Side-chain preferences of a minibinder against a Paenibacillus thioredoxin domain

A single phenylalanine supplies the only aromatic ring in the binding site of the target, a thioredoxin domain-containing protein from Paenibacillus. Around it lies a largely helical surface of aliphatic and charged side chains. The binder is a 65-residue chain with two helices. All structures and binding effects described here are computed, and only experiment could confirm them.

Target sequence: MRKHPAFRRLTMGSVTVIELTEEDLIRKVGEREGEFAVLVYTPLCGTCKLALRMFGIVSEAIPGMAVYQCNINFAPMAVRTWNLTTVPSVLLFNEGQLIDRLNRIQSVDALFRFFKRETNGDT

Starting binder: NLSREDIKEFAKIIKKLIEEMYEDMKEIMENEDESEEDKEELEFYKKQLKELKKLKKKFYKRLRQ

Modelled complex:
């Protein structure tokens, strides 16, 4: 059961993607917190596990980007509010608004481009 | 135009991800071939692994000039 000795199942020592409840997510948006990204997932989604690994690791390469994960099985208001129809997806929030999203996480390269465009603006 | 430091960091990230993917694939295979979902998951891993190895080679080559 605990044959993976270097890391816990949900959180890693040097790599941490904090789990948000629906309440936490709604509060962060309502308080108009600065830029952060959320990977939305479900536990039984076969591609979500790898997507979460890619999300966590790529986020380490983007300094200053706060990242989180959210299990949408327990987030019905978030699903309705932001029309979450696809998992895994990455949602990018800034100052109370959903400013972009990536509805398919096809590769590390695609995820990296998503983060870099948001960091560098349009150019 | 990625800086040399950016390339170095991405090469480390890609290597770490590949190692974790092999561990995941090992676990999937050890649980036997229970379902079509397990087969599809394994094929997704194989596809991503192929692309990551190409990317790692590209970054490594630029670092070891």
């Amino acid at each position: 059961m605990r044959k993976h000795p270097a890391f816990r199942r949900l959180t890693m020592g040097s790599v941490t993607v904090i789990e948000l409840t629906e309440e936490d997510l709604i509060r962060k948006v309502g308080e108009r917190e600065g830029e952060f990204a959320v990977l939305v997932y479900t536990p039984l989604c076969g591609t979500c596990k790898l997507a979460l690994r890619m999300f966590g690791i790529v986020s380490e390469a983007i300094p200053g980007m706060a990242v989180y994960q959210c299990n949408i099985n327990f987030a019905p208001m978030a699903v309705r509010t932001w029309n979450l129809t696809t998992v895994p997806s990455v949602l990018l929030f800034n100052e109370g608004q959903l400013i972009d999203r990536l509805n398919r996480i096809q590769s590390v390269d695609a995820l990296f481009r998503f983060f870099k465009r948001e960091t560098n603006g349009d150019t | 135009n990625l800086s040399r430091e950016d390339i170095k960091e991405f090469a480390k990230i890609i290597k770490k991800l590949i190692e974790e993917m092999y561990e995941d694939m090992k676990e999937i295979m050890e649980n036997e071939d229970e379902s079509e979902e397990d087969k599809e998951e394994l094929e997704f891993y194989k596809k991503q692994l192929k692309e990551l190895k190409k990317l790692k080679k590209k970054f490594y080559k630029r670092l070891r000039q």

Every replacement is made in the binder. Each mutant derives from the running best, initially the starting design, and is compared with it.

1. Tyr45 to Val shortens a second-helix side chain that rests on the target's Leu50. The replacement is predicted to destabilize the complex, and no reliable binding mode emerges. Valine may be too short to cover the leucine.

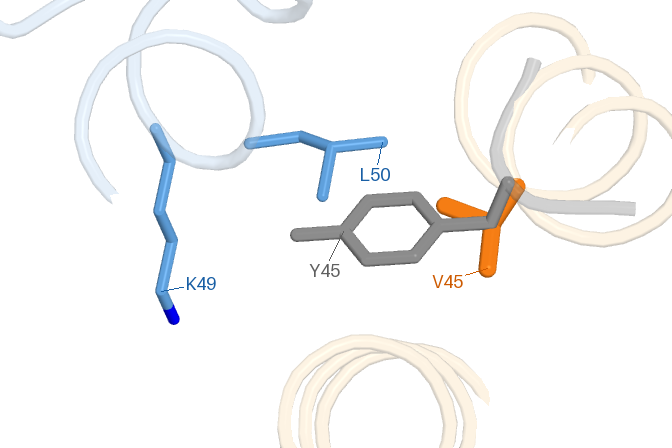
Tyr45 to Val, overlaid on the earlier pose near target Lys49 and Leu50, with the old side chain gray, the new one orange and target residues blue. In every panel, a dashed line is a polar contact in that particular model; the discussion ignores those that don't recur across predictions.

2. Tyr45 to Met exchanges the same ring on target Leu50 for a flexible chain. Predicted affinity falls sharply, and the binder's placement is again uncertain. Since both aliphatic substitutes lose, the ring's broad, rigid face probably matters more than hydrophobicity alone.

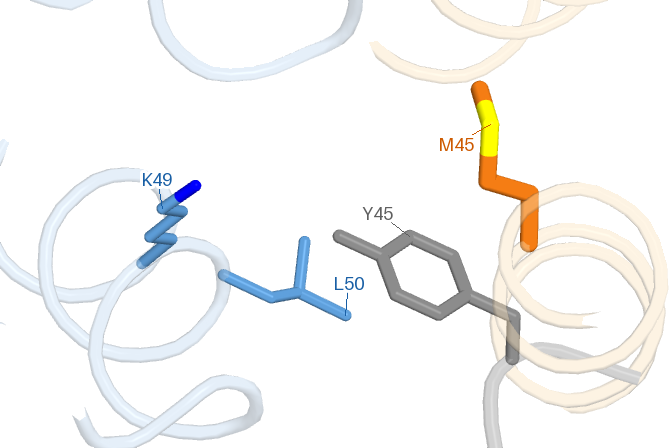
Tyr45 to Met beside target Lys49 and Leu50.

3. Lys16 to Val, Leu17 to Ala and Glu23 to Asn alter the first helix. Leu17 lies against target Arg53, Met54 and Ile57, Lys16 grazes the surface around target Glu60, and Glu23 has no lasting contact. The combination is predicted to be highly damaging and yields no dependable pose. Truncating Leu17 is a plausible cause, although it is not isolated.

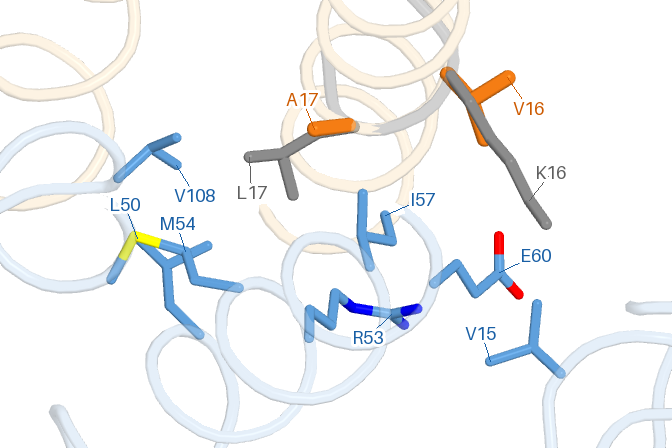
Leu17 to Ala and Lys16 to Val, overlaid on the earlier pose near target Arg53, Met54, Ile57 and Glu60.

4. Lys16 to Glu, Phe44 to Val and Gln48 to Asn come together. Lys16 is peripheral, Phe44 covers target Thr47 and Leu50, and Gln48 meets that leucine while hydrogen-bonding to the backbone of target Gln106. The mutant is far inferior by the score, with no settled position. Shorter side chains may uncover Leu50, and the new acid may repel target Glu60.

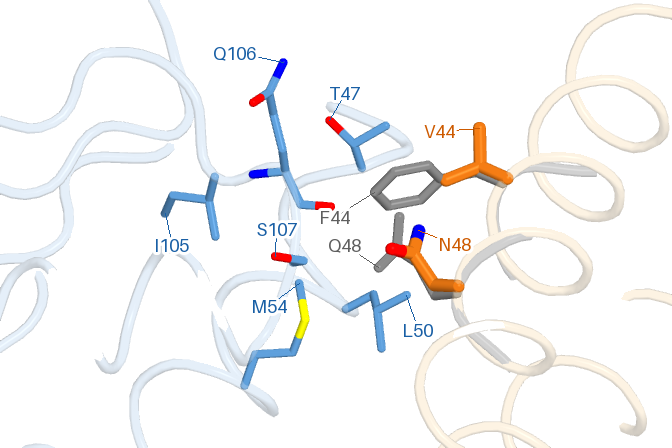
Gln48 to Asn and Phe44 to Val, overlaid on the earlier pose near target Thr47, Leu50 and Gln106.

5. Leu17 to Met changes only the residue seated against target Arg53, Met54 and Ile57. It is predicted to diminish binding and leaves the docking uncertain. Methionine is also hydrophobic, so the site seems to prefer leucine's compact, branched shape.

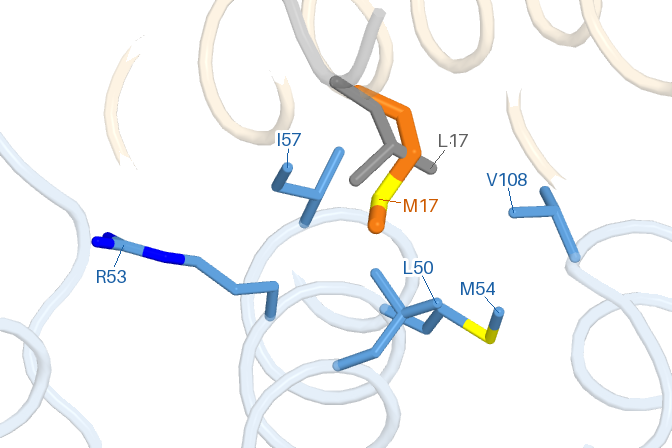
Leu17 to Met among target Arg53, Met54 and Ile57.

6. Lys16 to His replaces a side chain that brushes target Ser14, Val15, Ile57 and Glu60. Predicted affinity falls, and no trustworthy pose is found. Such light contacts explain little, though losing a positive charge near Glu60 may contribute.

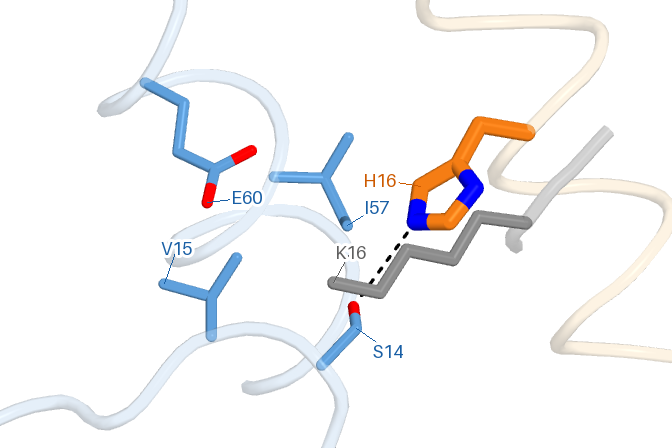
Lys16 to His near target Ser14, Val15, Ile57 and Glu60.

7. Phe10 to Leu removes a first-helix ring that touches target Ala61 and Phe112. This is predicted to stabilize the complex greatly, and the mutant becomes the running best. Leu10 contacts target Asp109 and Phe112, the binder's Asp6 and Glu9 also reach Phe112, and its Leu2 gains target Arg113, although Gln48 loses its hydrogen bond. The smaller side chain probably lets the helix settle more closely around the target's ring.

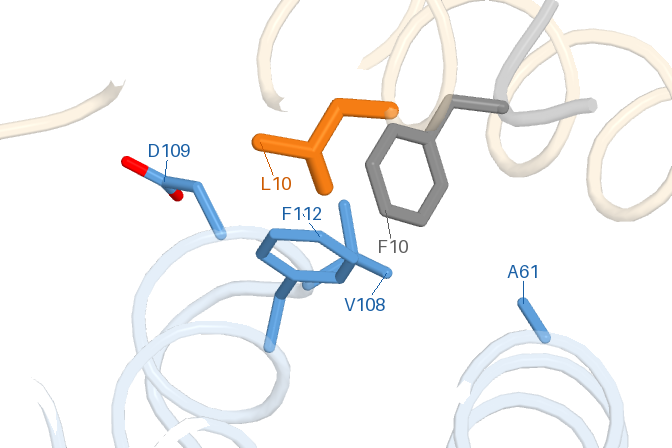
Phe10 to Leu with target Ala61, Val108, Asp109 and Phe112.

8. Ile13 to Leu moves the branch point of a side chain now nestled among target Ile57, Val58, Ala61 and Phe112. The mutant is far inferior by the score. Leu13 keeps only Ile57 and Ala61, and the binder's Leu17 loses target Val108. As the two residues are isomers, this hollow appears to select by shape.

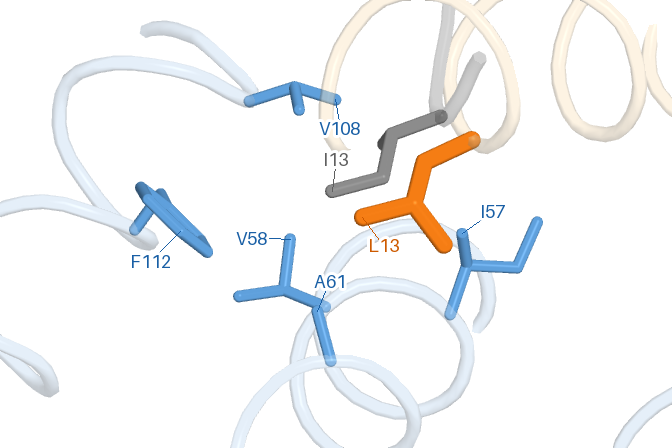
Ile13 to Leu among target Ile57, Val58, Ala61 and Phe112.

9. Lys16 to Arg, Leu17 to Phe and Glu20 to Asn modify one stretch of the first helix. Lys16 and Glu20 form salt bridges to target Glu60 and Arg53 respectively, while Leu17 fills the hydrophobic center. Together they are predicted to diminish binding severely. Arg16 keeps its bridge but leaves target Ile57, Phe17 additionally reaches target Leu50, and Asn20 trades Arg53 for Ile57. Crowding by the ring or the lost bridge could be responsible.

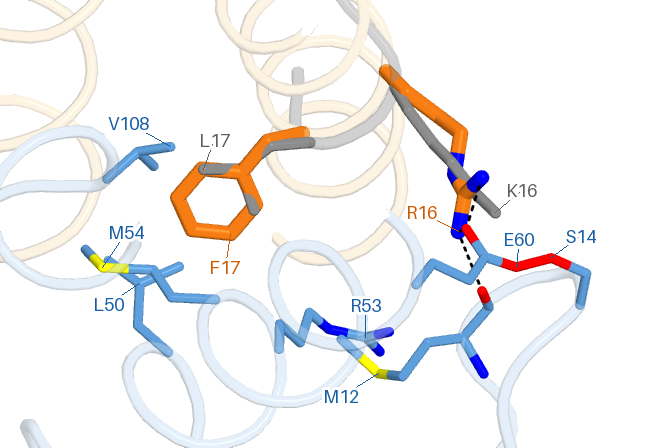
Leu17 to Phe and Lys16 to Arg near target Leu50, Arg53, Met54 and Glu60.

10. Asp24 to Gly deletes a first-helix side chain that lies against target Lys49 and forms a salt bridge with target Arg53. The change is predicted to be damaging. Gly24 holds neither contact, and the binder's Arg62 approaches the like-charged target Arg113. The lost charge pair and glycine's tendency to loosen helices may both contribute.

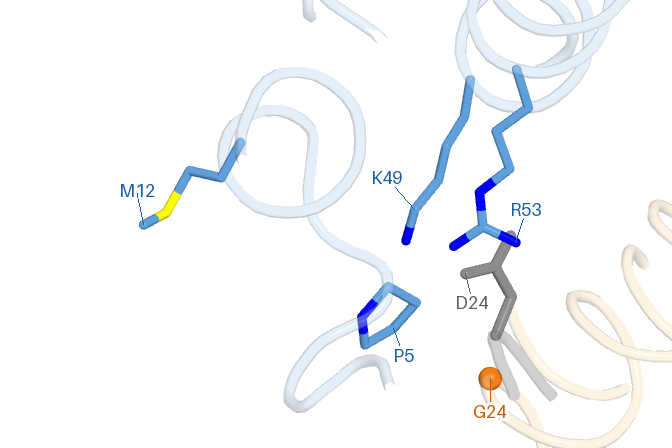
Asp24 to Gly near target Lys49 and Arg53.

11. Glu41 to Trp enlarges a second-helix residue that only skims target Lys49. It is predicted to be tolerated, without clear gain, and is not retained. The indole reaches target Ala6, Gly46 and Lys49, but added contact at this rim apparently counts for little.

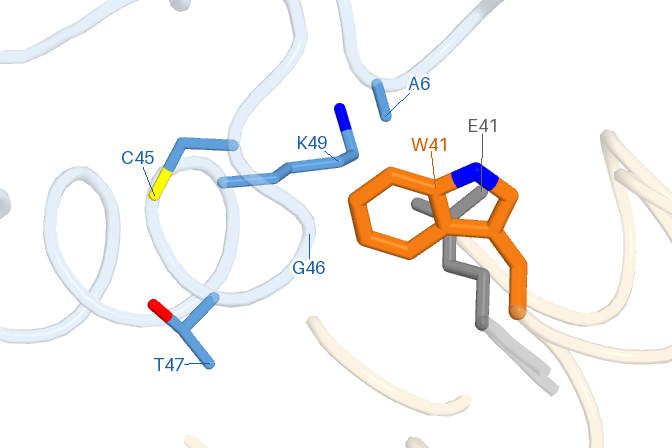
Glu41 to Trp near target Ala6, Gly46 and Lys49.

12. Leu52 to Asn puts a small amide in place of a second-helix side chain touching target Val108. Predicted affinity rises, and the replacement joins Leu10 in the running best. Asn52 has no persistent target contact. Instead, the binder's Leu10 and Ile13 reach Val108 as Leu17 leaves it, and its Phe59 meets target Asp109. The benefit seems indirect, with reduced bulk allowing the helices to reseat.

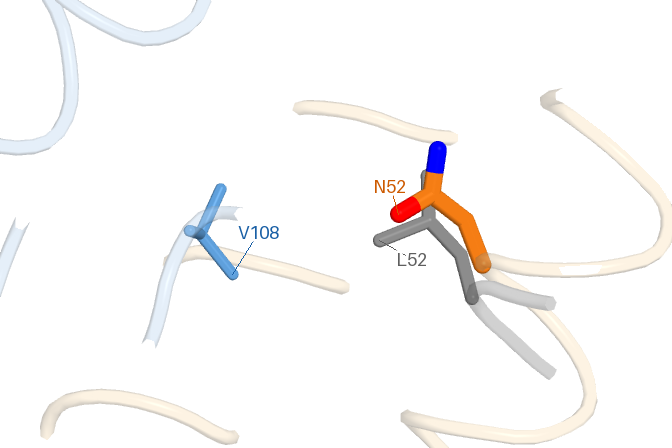
Leu52 to Asn beside target Val108.

13. Ile13 to Leu, Asp24 to Gly and Leu55 to Trp span both helices. Ile13 occupies its hydrophobic hollow, Asp24 pairs with target Arg53, and Leu55 touches target Asp109. The set is predicted to destabilize the complex severely and gives no credible pose. The first two replacements each lose alone, so the tryptophan cannot be judged.

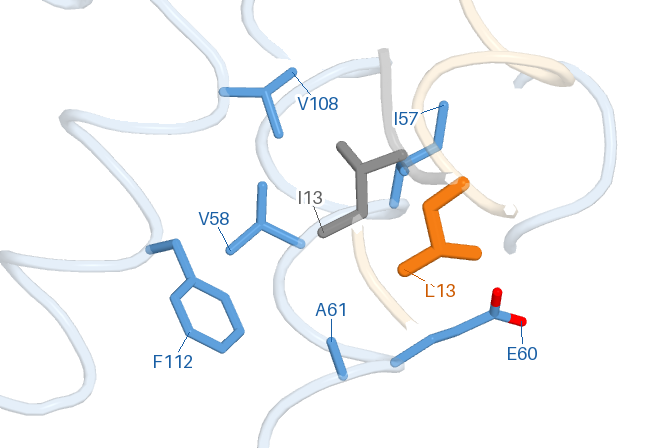
Ile13 to Leu among target Ile57, Val58, Ala61, Val108 and Phe112.

14. Ile14 to Val trims one carbon from a first-helix contact with target Val108. Predicted affinity is essentially unchanged, and the running best keeps isoleucine. Val14 scarcely reaches the target, suggesting that this contact is dispensable.

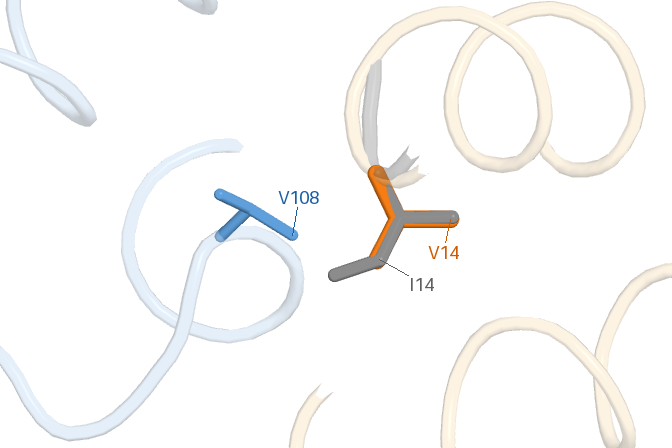
Ile14 to Val beside target Val108.

15. Leu2 to Phe, Phe44 to Val and Leu55 to Phe redistribute aromatic bulk. Leu2, in the N-terminal loop, touches target Phe112 and Arg113, Phe44 covers target Thr47 and Leu50, and Leu55 meets target Asp109. A steep fall in affinity is predicted. Phe2 adds Asp109, Phe55 shifts to target Ser107, and Val44 loses Leu50. Valine at binder position 44 now features in two heavy losses, which is suggestive, though it never appears alone.

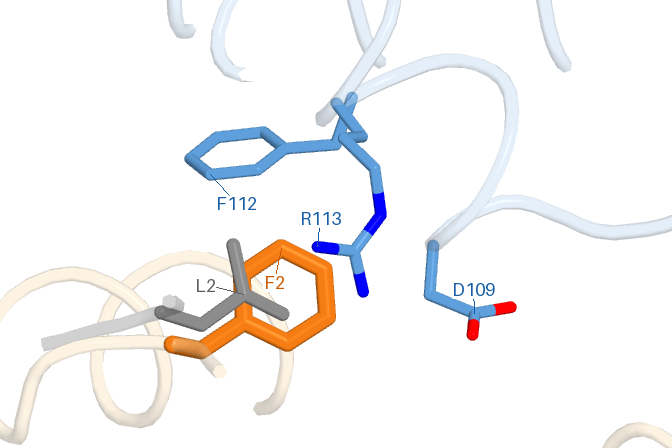
Leu2 to Phe near target Asp109, Phe112 and Arg113.

16. Ile14 to Thr, Lys16 to Glu and Glu23 to Tyr affect the first helix. Ile14 touches target Val108, Lys16 bridges to target Glu60, and Glu23 has no stable partner. The mutant is inferior by the score. Thr14 and Tyr23 only graze target Val108 and Arg53 respectively, while Glu16 keeps target Ile57 but loses the bridge. Charge reversal near Glu60 is a reasonable but unproven explanation.

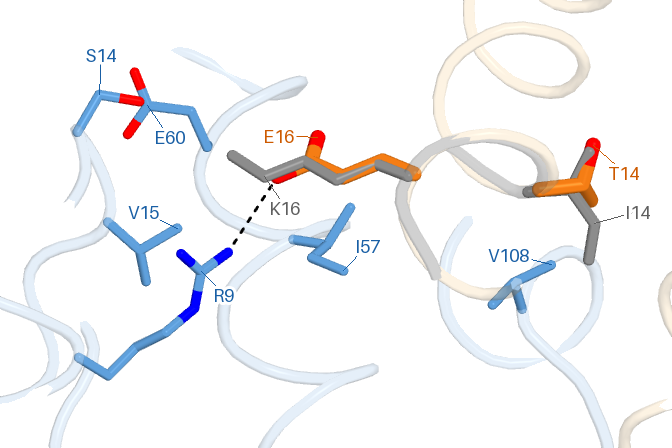
Lys16 to Glu and Ile14 to Thr near target Ile57, Glu60 and Val108.

17. Glu9 to Ile, Glu20 to Val and Phe44 to His remove two acids and exchange a ring. Glu9 touches target Ala61 and Phe112. Glu20 lies on target Ile57, bridges to Arg53 and hydrogen-bonds to Ser14, while Phe44 covers target Thr47 and Leu50. The combination is predicted to boost binding, and all three enter the running best. Ile9 rests on Phe112, Val20 on Arg53, and His44 keeps both partners, while the binder's Tyr45 regains Leu50. Nonpolar contact may outweigh the lost polar bonds, but no single replacement can be credited.

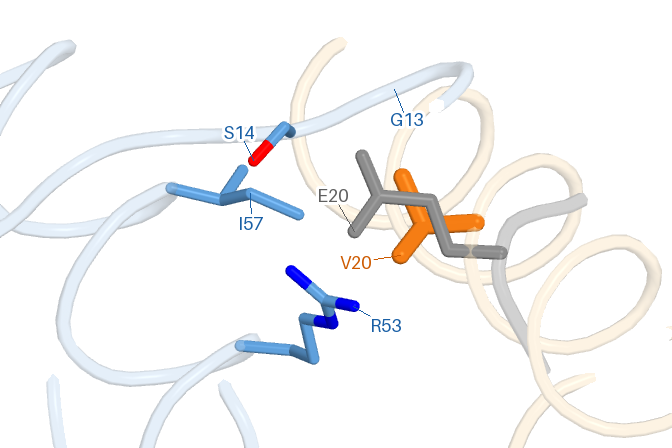
Glu20 to Val near target Ser14, Arg53 and Ile57.

18. Lys47 to Arg conserves the charge of a second-helix residue with no regular target contact. The mutant is about equal by the score and is not adopted. Arg47 likewise stays clear of the target, which probably accounts for the neutral result.

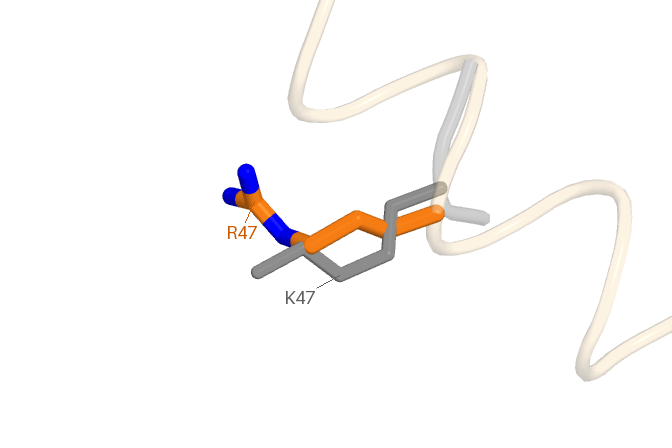
Lys47 to Arg, with no target residue close enough to draw.

The best design overall is mutant 17, which carries Ile9, Leu10, Val20, His44 and Asn52. It is far superior to the starting design by the score, and its interface is predicted with confidence.

Final binder: NLSREDIKILAKIIKKLIEVMYEDMKEIMENEDESEEDKEELEHYKKQLKENKKLKKKFYKRLRQ

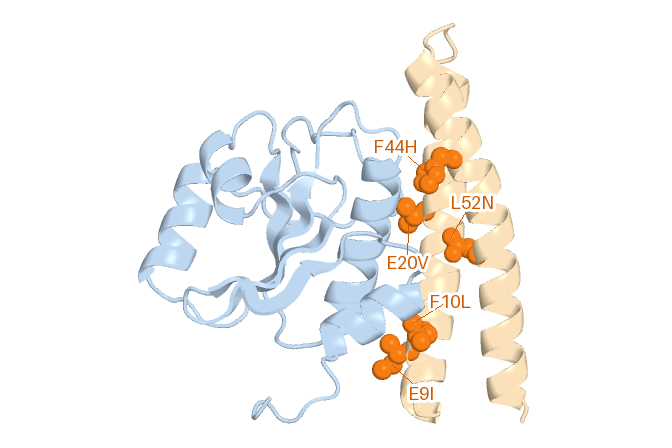
The final complex, with the target pale blue, the binder pale orange and side chains that differ from the start shown as orange spheres.

The predictions favor a closely fitted aliphatic face on the binder's first helix. Leu10, rather than phenylalanine, suits target Val108, Asp109 and Phe112, with the binder's Leu2, Asp6 and Ile9 also surrounding that ring. Binder position 13 prefers isoleucine against target Ile57, Val58 and Ala61, and position 17 prefers leucine against target Met54 and Ile57. Target Leu50 is best covered by rings, namely tyrosine at binder position 45 and phenylalanine or histidine at 44, supported by the binder's Met21 and Gln48.

At the margins, the predictions favor keeping the binder's Lys16 and the salt bridge from its Asp24 to target Arg53, whereas the acid at position 20 can give way to valine, at least in combination. Asparagine is preferred to leucine at binder position 52, even though it loses direct contact. The changes to avoid are reshaping Ile13 or Leu17, removing the ring of Tyr45, placing glycine at 24 and, less certainly, placing valine at 44.